# Designing a minibinder around an exposed tryptophan

The most distinctive feature of this site is a tryptophan on a target helix, a broad aromatic surface that a small protein can cover. The target is a polymerase nucleotidyl transferase domain-containing protein from unclassified Thermoplasmatales, and the sequence shown may be one domain of it. The binder is a 78-residue minibinder.

Target sequence: MELIVKRAIRRKWVFENLQDHLRNIKAVALKLDESAKVFIFGSVAKSGYLLSSDIDILIVTDIAPEVVISSLWKEGFSDPFEFHVRNKQFAELYRKEYGLTEV

Starting binder sequence: QRYRELKEKVREEAGGDISDEALEALFEAIKRLPPEFTIEQVLEEVRELVRDGGYFYTSRGWRAFLEVMREFKREAAQ

Structures and outcomes alike are computed, not measured: each effect comes from comparing how a structure prediction model scores the interfaces.

The tryptophan is the target's W73. Near it lie P65, E66 and I69, then a strand running through E82, F83, H84, V85 and R86. In the starting model, the binder's helix 4 covers W73 with S59, W62 and R63, while the loop before it, residues 55 to 58, reaches P65, E66 and the strand. Helix 3 adds L43 against E66. Each round makes two substitutions in the best design so far, called the parent. The pair is kept only if it is predicted to do better, and because the two arrive together, neither can be judged alone.

## Where the loop meets helix 4

The first round tests S59N with R60H, at the start of the binder's helix 4. Regarding the target, the double variant is predicted to be a far worse binder than the parent, which stays unchanged. In the parent, S59 packs on I69, W73 and F83 and hydrogen-bonds with E82 and F83, while R60 bonds to E82 through its backbone. The variant has no reliable pose, so its new contacts cannot be read. One inference is that asparagine, larger than serine, is hard to fit among so many contacts.

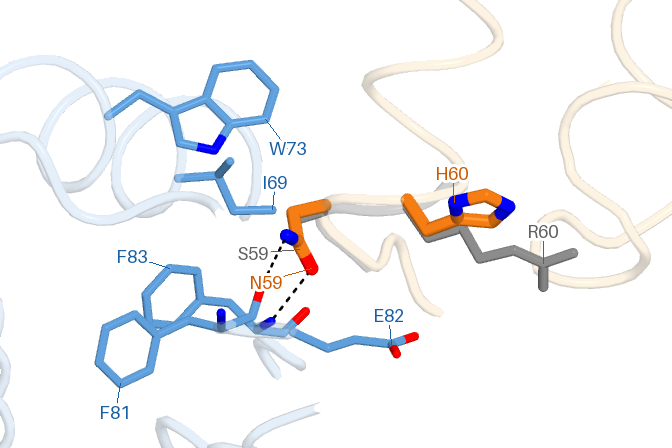
Close-up of S59N and R60H beside the target's I69, W73, E82 and F83, with the old side chains gray, the new ones orange and the target's residues blue. The close-ups each come from a single predicted structure, whose polar contacts are dashed; a bond that most other predictions lack is treated as absent in the text.

Here Y57D and T58F are examined, both in the loop just before helix 4. Predicted binding to the target is greatly diminished by them, and the parent is kept. The parent's Y57 packs on P65, E66 and I69 and hydrogen-bonds to E66; T58 bonds to E82 and packs on H84. The model finds no dependable placement for the variant. Aspartate plausibly suffers here because it brings a negative charge towards E66, which is also negative.

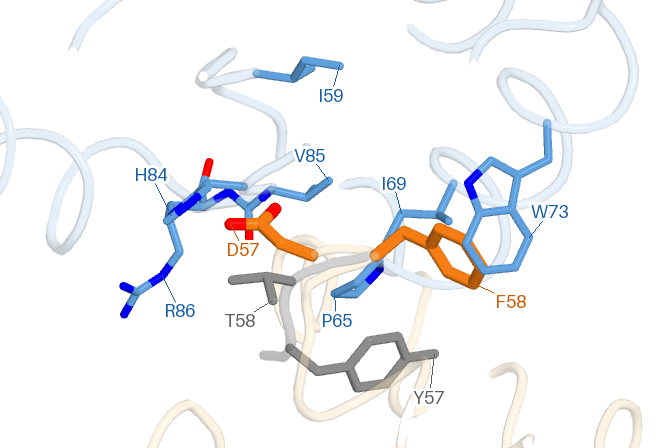
Close-up of Y57D and T58F, laid onto the earlier pose, near the target's P65, I69, H84, V85 and R86.

## Position 56 and the surface around W73

The next round pairs F56L, in the loop, with W62F, on helix 4. Together they seem to enhance affinity, by a plain margin in the prediction, so both are carried forward into a new parent. F56 had packed on R86; L56 instead packs on E66 and bonds to it through its backbone. F62 keeps W62's contacts with E66 and W73 and adds I69. Elsewhere, I39 now packs on W73, V50 packs on A64, and the backbone of Y55 bonds to E66. A smaller aromatic ring may simply suit this greasy patch better.

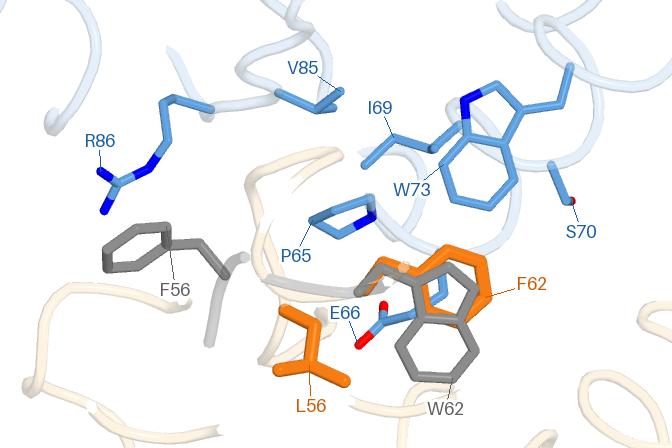
Close-up of F56L and W62F around the target's E66, I69, W73 and R86.

L56F with F62R comes next, the first of these restoring the starting residue at position 56. Annotated as a prediction, this is probably a much worse binder, and the parent keeps L56 and F62. The contacts at stake are L56's with E66 and F62's with E66, I69 and W73. No trustworthy pose emerges to show what replaces them. A likely reason is that arginine puts a charge where a nonpolar ring had covered I69 and W73.

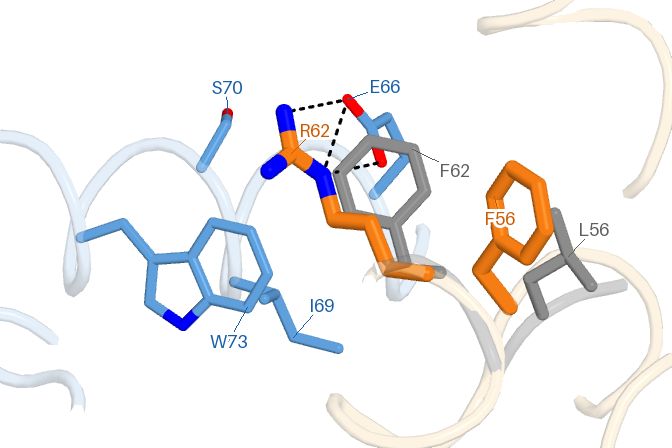
Close-up of L56F and F62R near the target's E66, I69, S70 and W73.

E40L and S59P follow, one on helix 3 and one at the start of helix 4. The pair is predicted to weaken binding severely, and neither is kept. E40 only just comes near K74, so it has little contact to lose. S59 has much more: packing on I69, W73 and F83, plus hydrogen bonds with E82 and F83. The variant's pose is too uncertain to compare. Proline has neither serine's hydroxyl nor a backbone hydrogen to offer, which probably costs some of those bonds.

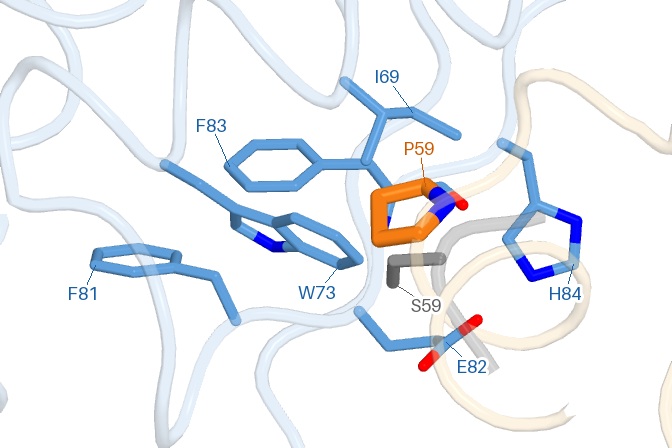
Close-up of S59P, laid onto the earlier pose, beside the target's I69, W73, E82 and F83.

Now Y55H, in the loop, is paired with F62W, which restores the starting tryptophan on helix 4. Regarding the target, this variant is expected to be a far worse binder than the parent, so F62 and Y55 stay. W62 packs only on E66, losing F62's contacts with I69 and W73, and H55 makes no steady contact where Y55's backbone had bonded to E66. I39 also leaves W73, V50 leaves A64, and L56 loses its bond to E66. Tryptophan's extra bulk may be a poor fit in the current arrangement.

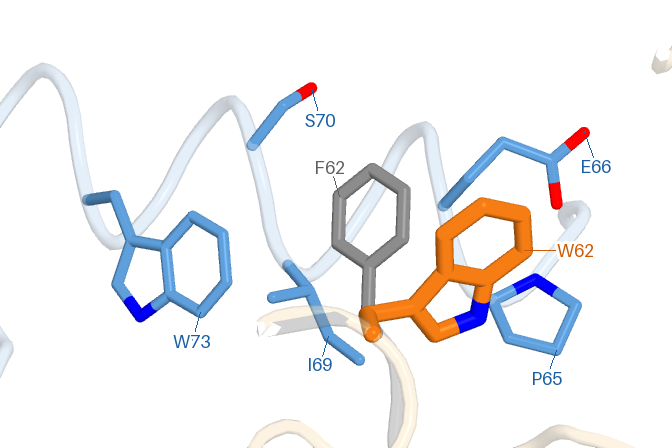
Close-up of F62W near the target's E66, I69, S70 and W73.

Here Y57R and F62L are examined, one in the loop and one on helix 4. Computed binding to the target is greatly diminished by them, and the parent stands. R57 keeps Y57's packing on P65 and R86 and its backbone bond with V85, but it now sets a positive charge close to R86, also positive; that repulsion is a reasonable suspect. L62 still packs on I69 and W73 but loses E66. The contacts of V50 with A64, and of Y55 and L56 with E66, disappear too.

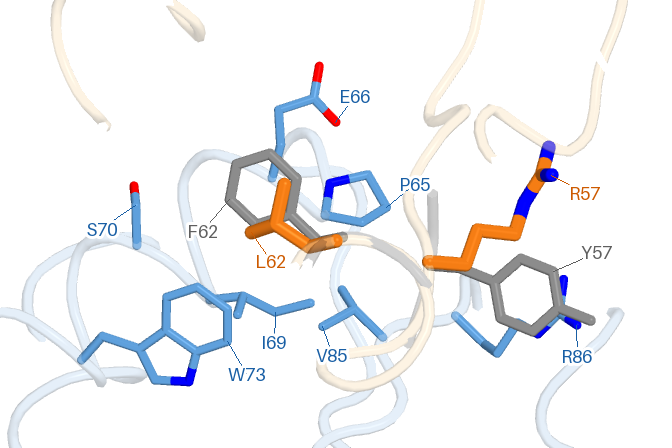
Close-up of Y57R and F62L around the target's P65, E66, I69, W73 and R86.

## The polar edge: T58, R60 and their neighbors

T58M and R60Y sit side by side where the loop enters helix 4. They seem to diminish affinity, and by a large predicted margin, so the parent is unchanged. In the current parent, T58 packs on H84, while R60 forms a salt bridge with D54 and a backbone bond to E82. No clear pose shows what the variant does instead. Tyrosine carries no positive charge to pair with D54, which may explain part of the loss.

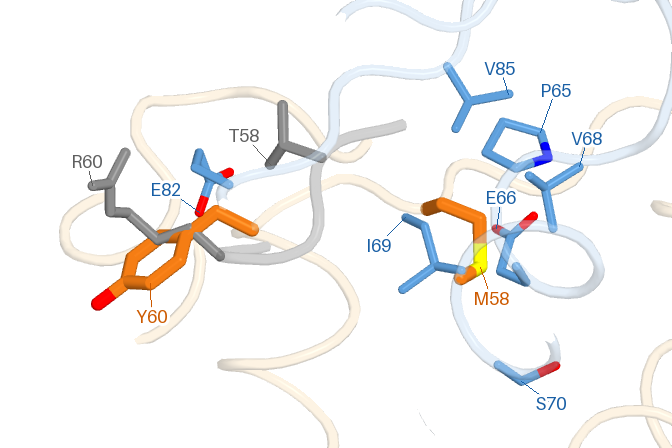
Close-up of T58M and R60Y, laid onto the earlier pose, near the target's I69, E82 and V85.

G54H and R60D are next, the first in the loop and the second on helix 4. Annotated as a prediction, they probably make a much worse binder, and both are dropped. G54 comes only marginally close to A64, P65 and E66, whereas R60 holds its salt bridge with D54. The variant cannot be placed with confidence. Still, aspartate would face D54 with a like charge, a plausible source of repulsion.

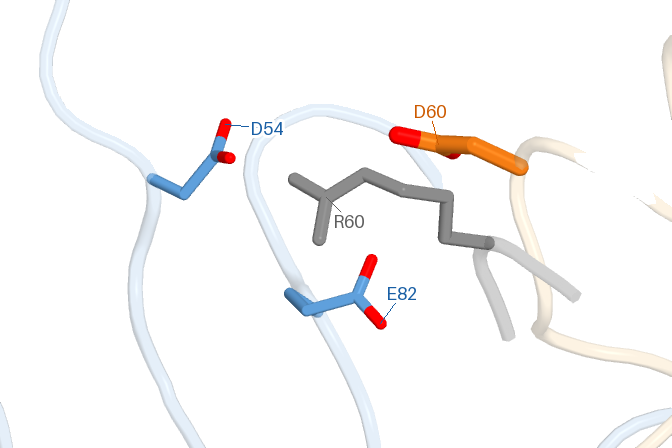
Close-up of R60D, laid onto the earlier pose, beside the target's D54 and E82.

E40A, on helix 3, joins T58L, in the loop. The pair is predicted to weaken binding markedly, and the parent remains. E40 hardly contacts K74, and T58 packs on H84. The new arrangement is unresolved, so the contacts do not explain so large a drop. One tentative reading is that leucine, like the phenylalanine and methionine tried before it, is bulkier than threonine.

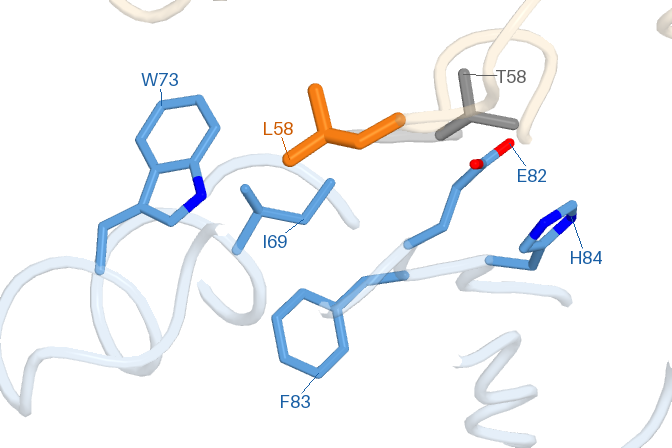
Close-up of T58L near the target's I69, W73, E82, F83 and H84.

## Helix 3 and the loop facing E66

Attention turns to E40F and L43Y, both on helix 3. Regarding the target, the variant is modelled as a far worse binder than the parent, which is retained. L43 packs on E66 and V67; Y43 packs on E66 and A64 instead, giving up V67. F40 finds no steady partner. I39 loses W73, V50 loses A64, and the backbone bond from Y55 to E66 goes. Tyrosine is larger than leucine, and that size may disturb its neighbors.

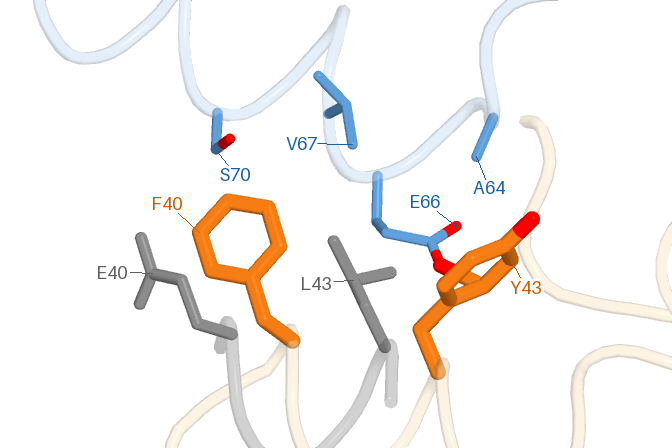
Close-up of E40F and L43Y, with the old binder laid onto the new pose, near the target's A64, E66, V67 and S70.

Here L43Q, on helix 3, is examined with R60Y, on helix 4. Predicted binding to the target is strongly diminished by them, and neither enters the parent. L43's packing on E66 and V67 and R60's salt bridge with D54 are both at risk, though the variant's pose is too unsure to show their fate. As before, losing the positive charge opposite D54 is a likely contributor.

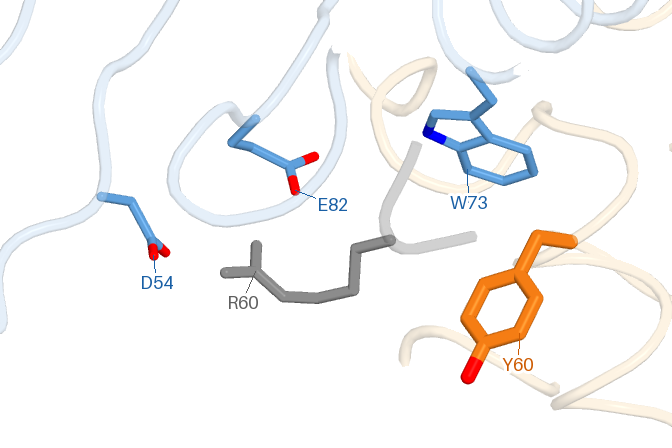
Close-up of R60Y, laid onto the earlier pose, beside the target's D54, W73 and E82.

Y55K, in the loop, is tried with S59N, which returns on the new parent. Together they seem to diminish affinity greatly in the model, and the parent holds. Y55 bonds to E66 through its backbone; S59 keeps its packing on I69, W73 and F83 and its bonds with E82 and F83. No dependable pose is found. Lysine's charge should suit E66, so charge at position 55 does not explain the result; asparagine's size at 59 again might.

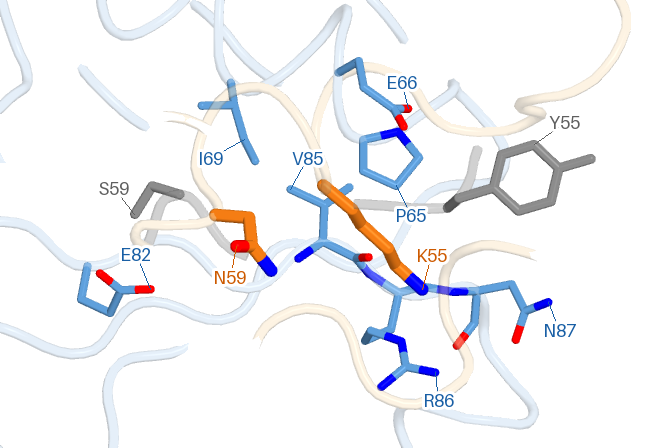
Close-up of Y55K and S59N, laid onto the earlier pose, near the target's P65, E66, I69 and E82.

V50I, on helix 3, and Y57H, in the loop, form the next pair. Annotated as a prediction, this is probably a much worse binder, so V50 and Y57 stay. I50 loses V50's packing on A64 and only grazes P65. H57 keeps the backbone bond with V85 and the packing on R86 but loses P65, perhaps because histidine is smaller than tyrosine. I39's contact with W73 and the backbone bonds of Y55 and L56 to E66 also vanish.

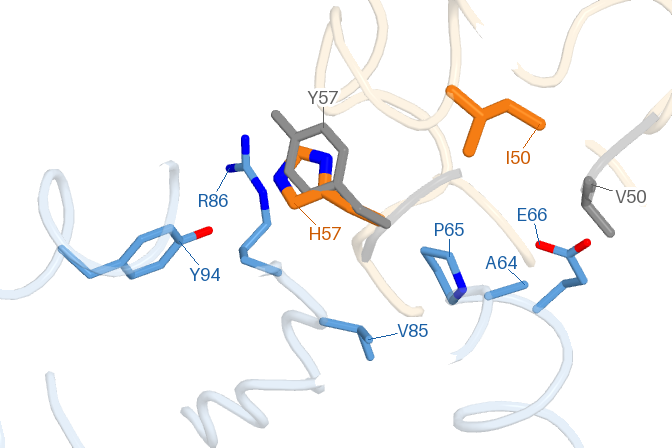
Close-up of V50I and Y57H around the target's A64, P65, E66, V85 and R86.

Y55D and Y57Q change two loop tyrosines at once. The pair is predicted to weaken binding heavily, and the parent carries on. Y55's backbone bond to E66 and Y57's contacts with P65, R86 and V85 are what it puts at stake, but no firm pose reveals the replacements. Glutamine lacks the aromatic ring that Y57 lays on P65, a plausible part of the cost.

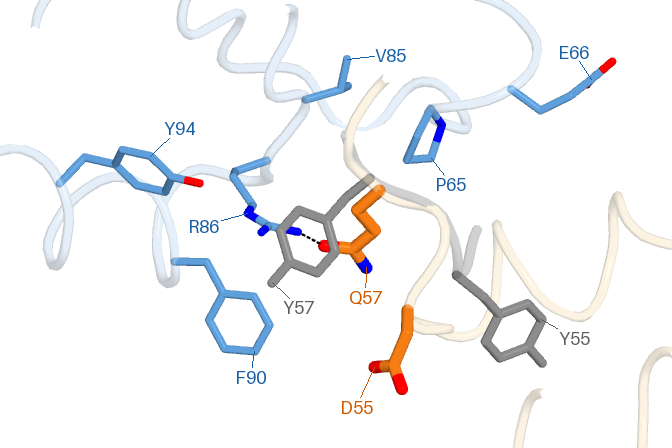
Close-up of Y55D and Y57Q near the target's P65, E66, V85 and R86.

E40Q and L43A return to helix 3. Regarding the target, this variant is predicted to be a far better binder than the parent, and both substitutions are carried forward. Q40 still barely nears K74. A43 keeps E66 but gives up V67, which R47 now covers, while V46 and V50 pack on E66. There are losses as well: V50 leaves A64, and the backbone bonds of Y55 and L56 to E66 go. Perhaps the smaller alanine leaves room for its neighbors to make contact.

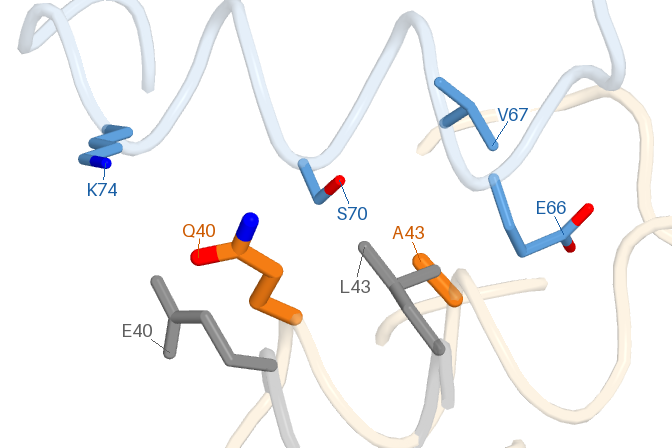
Close-up of E40Q and L43A near the target's E66, V67, S70 and K74.

Here I39A, on helix 3, and Y57G, in the loop, are examined. Expected binding to the target is greatly diminished by them, and the parent is kept. A39 still packs on W73 but loses S70. G57 retains the backbone bond with V85 but, with no side chain, loses the packing on P65 and R86. V50 also leaves E66, and S59 leaves I69. New backbone bonds from G54 to R86 and S59 to E82 do not appear to compensate.

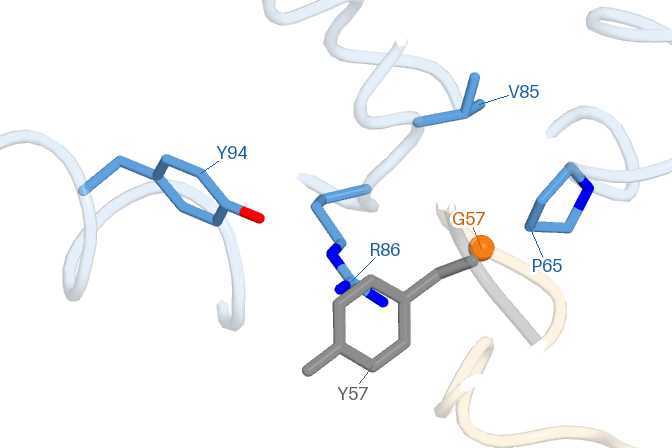
Close-up of Y57G near the target's P65, V85, R86 and Y94.

The best design overall is therefore the parent carrying F56L, W62F, E40Q and L43A, predicted to bind far better than the start. The model is confident of its interface.

Final binder sequence: QRYRELKEKVREEAGGDISDEALEALFEAIKRLPPEFTIQQVAEEVRELVRDGGYLYTSRGFRAFLEVMREFKREAAQ

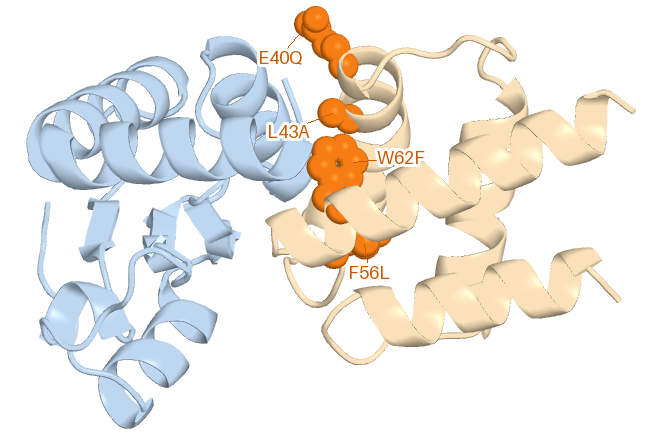
The whole final complex, with the target pale blue, the binder pale orange and the side chains that differ from the start shown as orange spheres.

## What this target wants from a binder

The predictions favor a nonpolar cover over W73 and I69. Phenylalanine at 62 is the best residue seen there; tryptophan, leucine and arginine all appear in weaker designs, though always with a partner change. I39 supports the same patch from helix 3.

Against E66 and V67, helix 3 seems to want a small residue at 43, with V46, R47 and V50 sharing the contact. Alanine appears in the better design, tyrosine and glutamine in worse ones, but E40Q arrives with alanine and may deserve some credit.

In the loop, the predictions favor tyrosine at 57, which packs on P65 and R86; none of its five replacements survives. Threonine at 58 is best left alone, since the larger, nonpolar residues tried there all fare worse. Serine at 59, small and able to hydrogen-bond with E82 and F83, looks equally hard to replace.

At 60, a positive charge suits D54, and a negative one is best avoided. Because every round changes two residues, these remain patterns to test singly, not settled rules.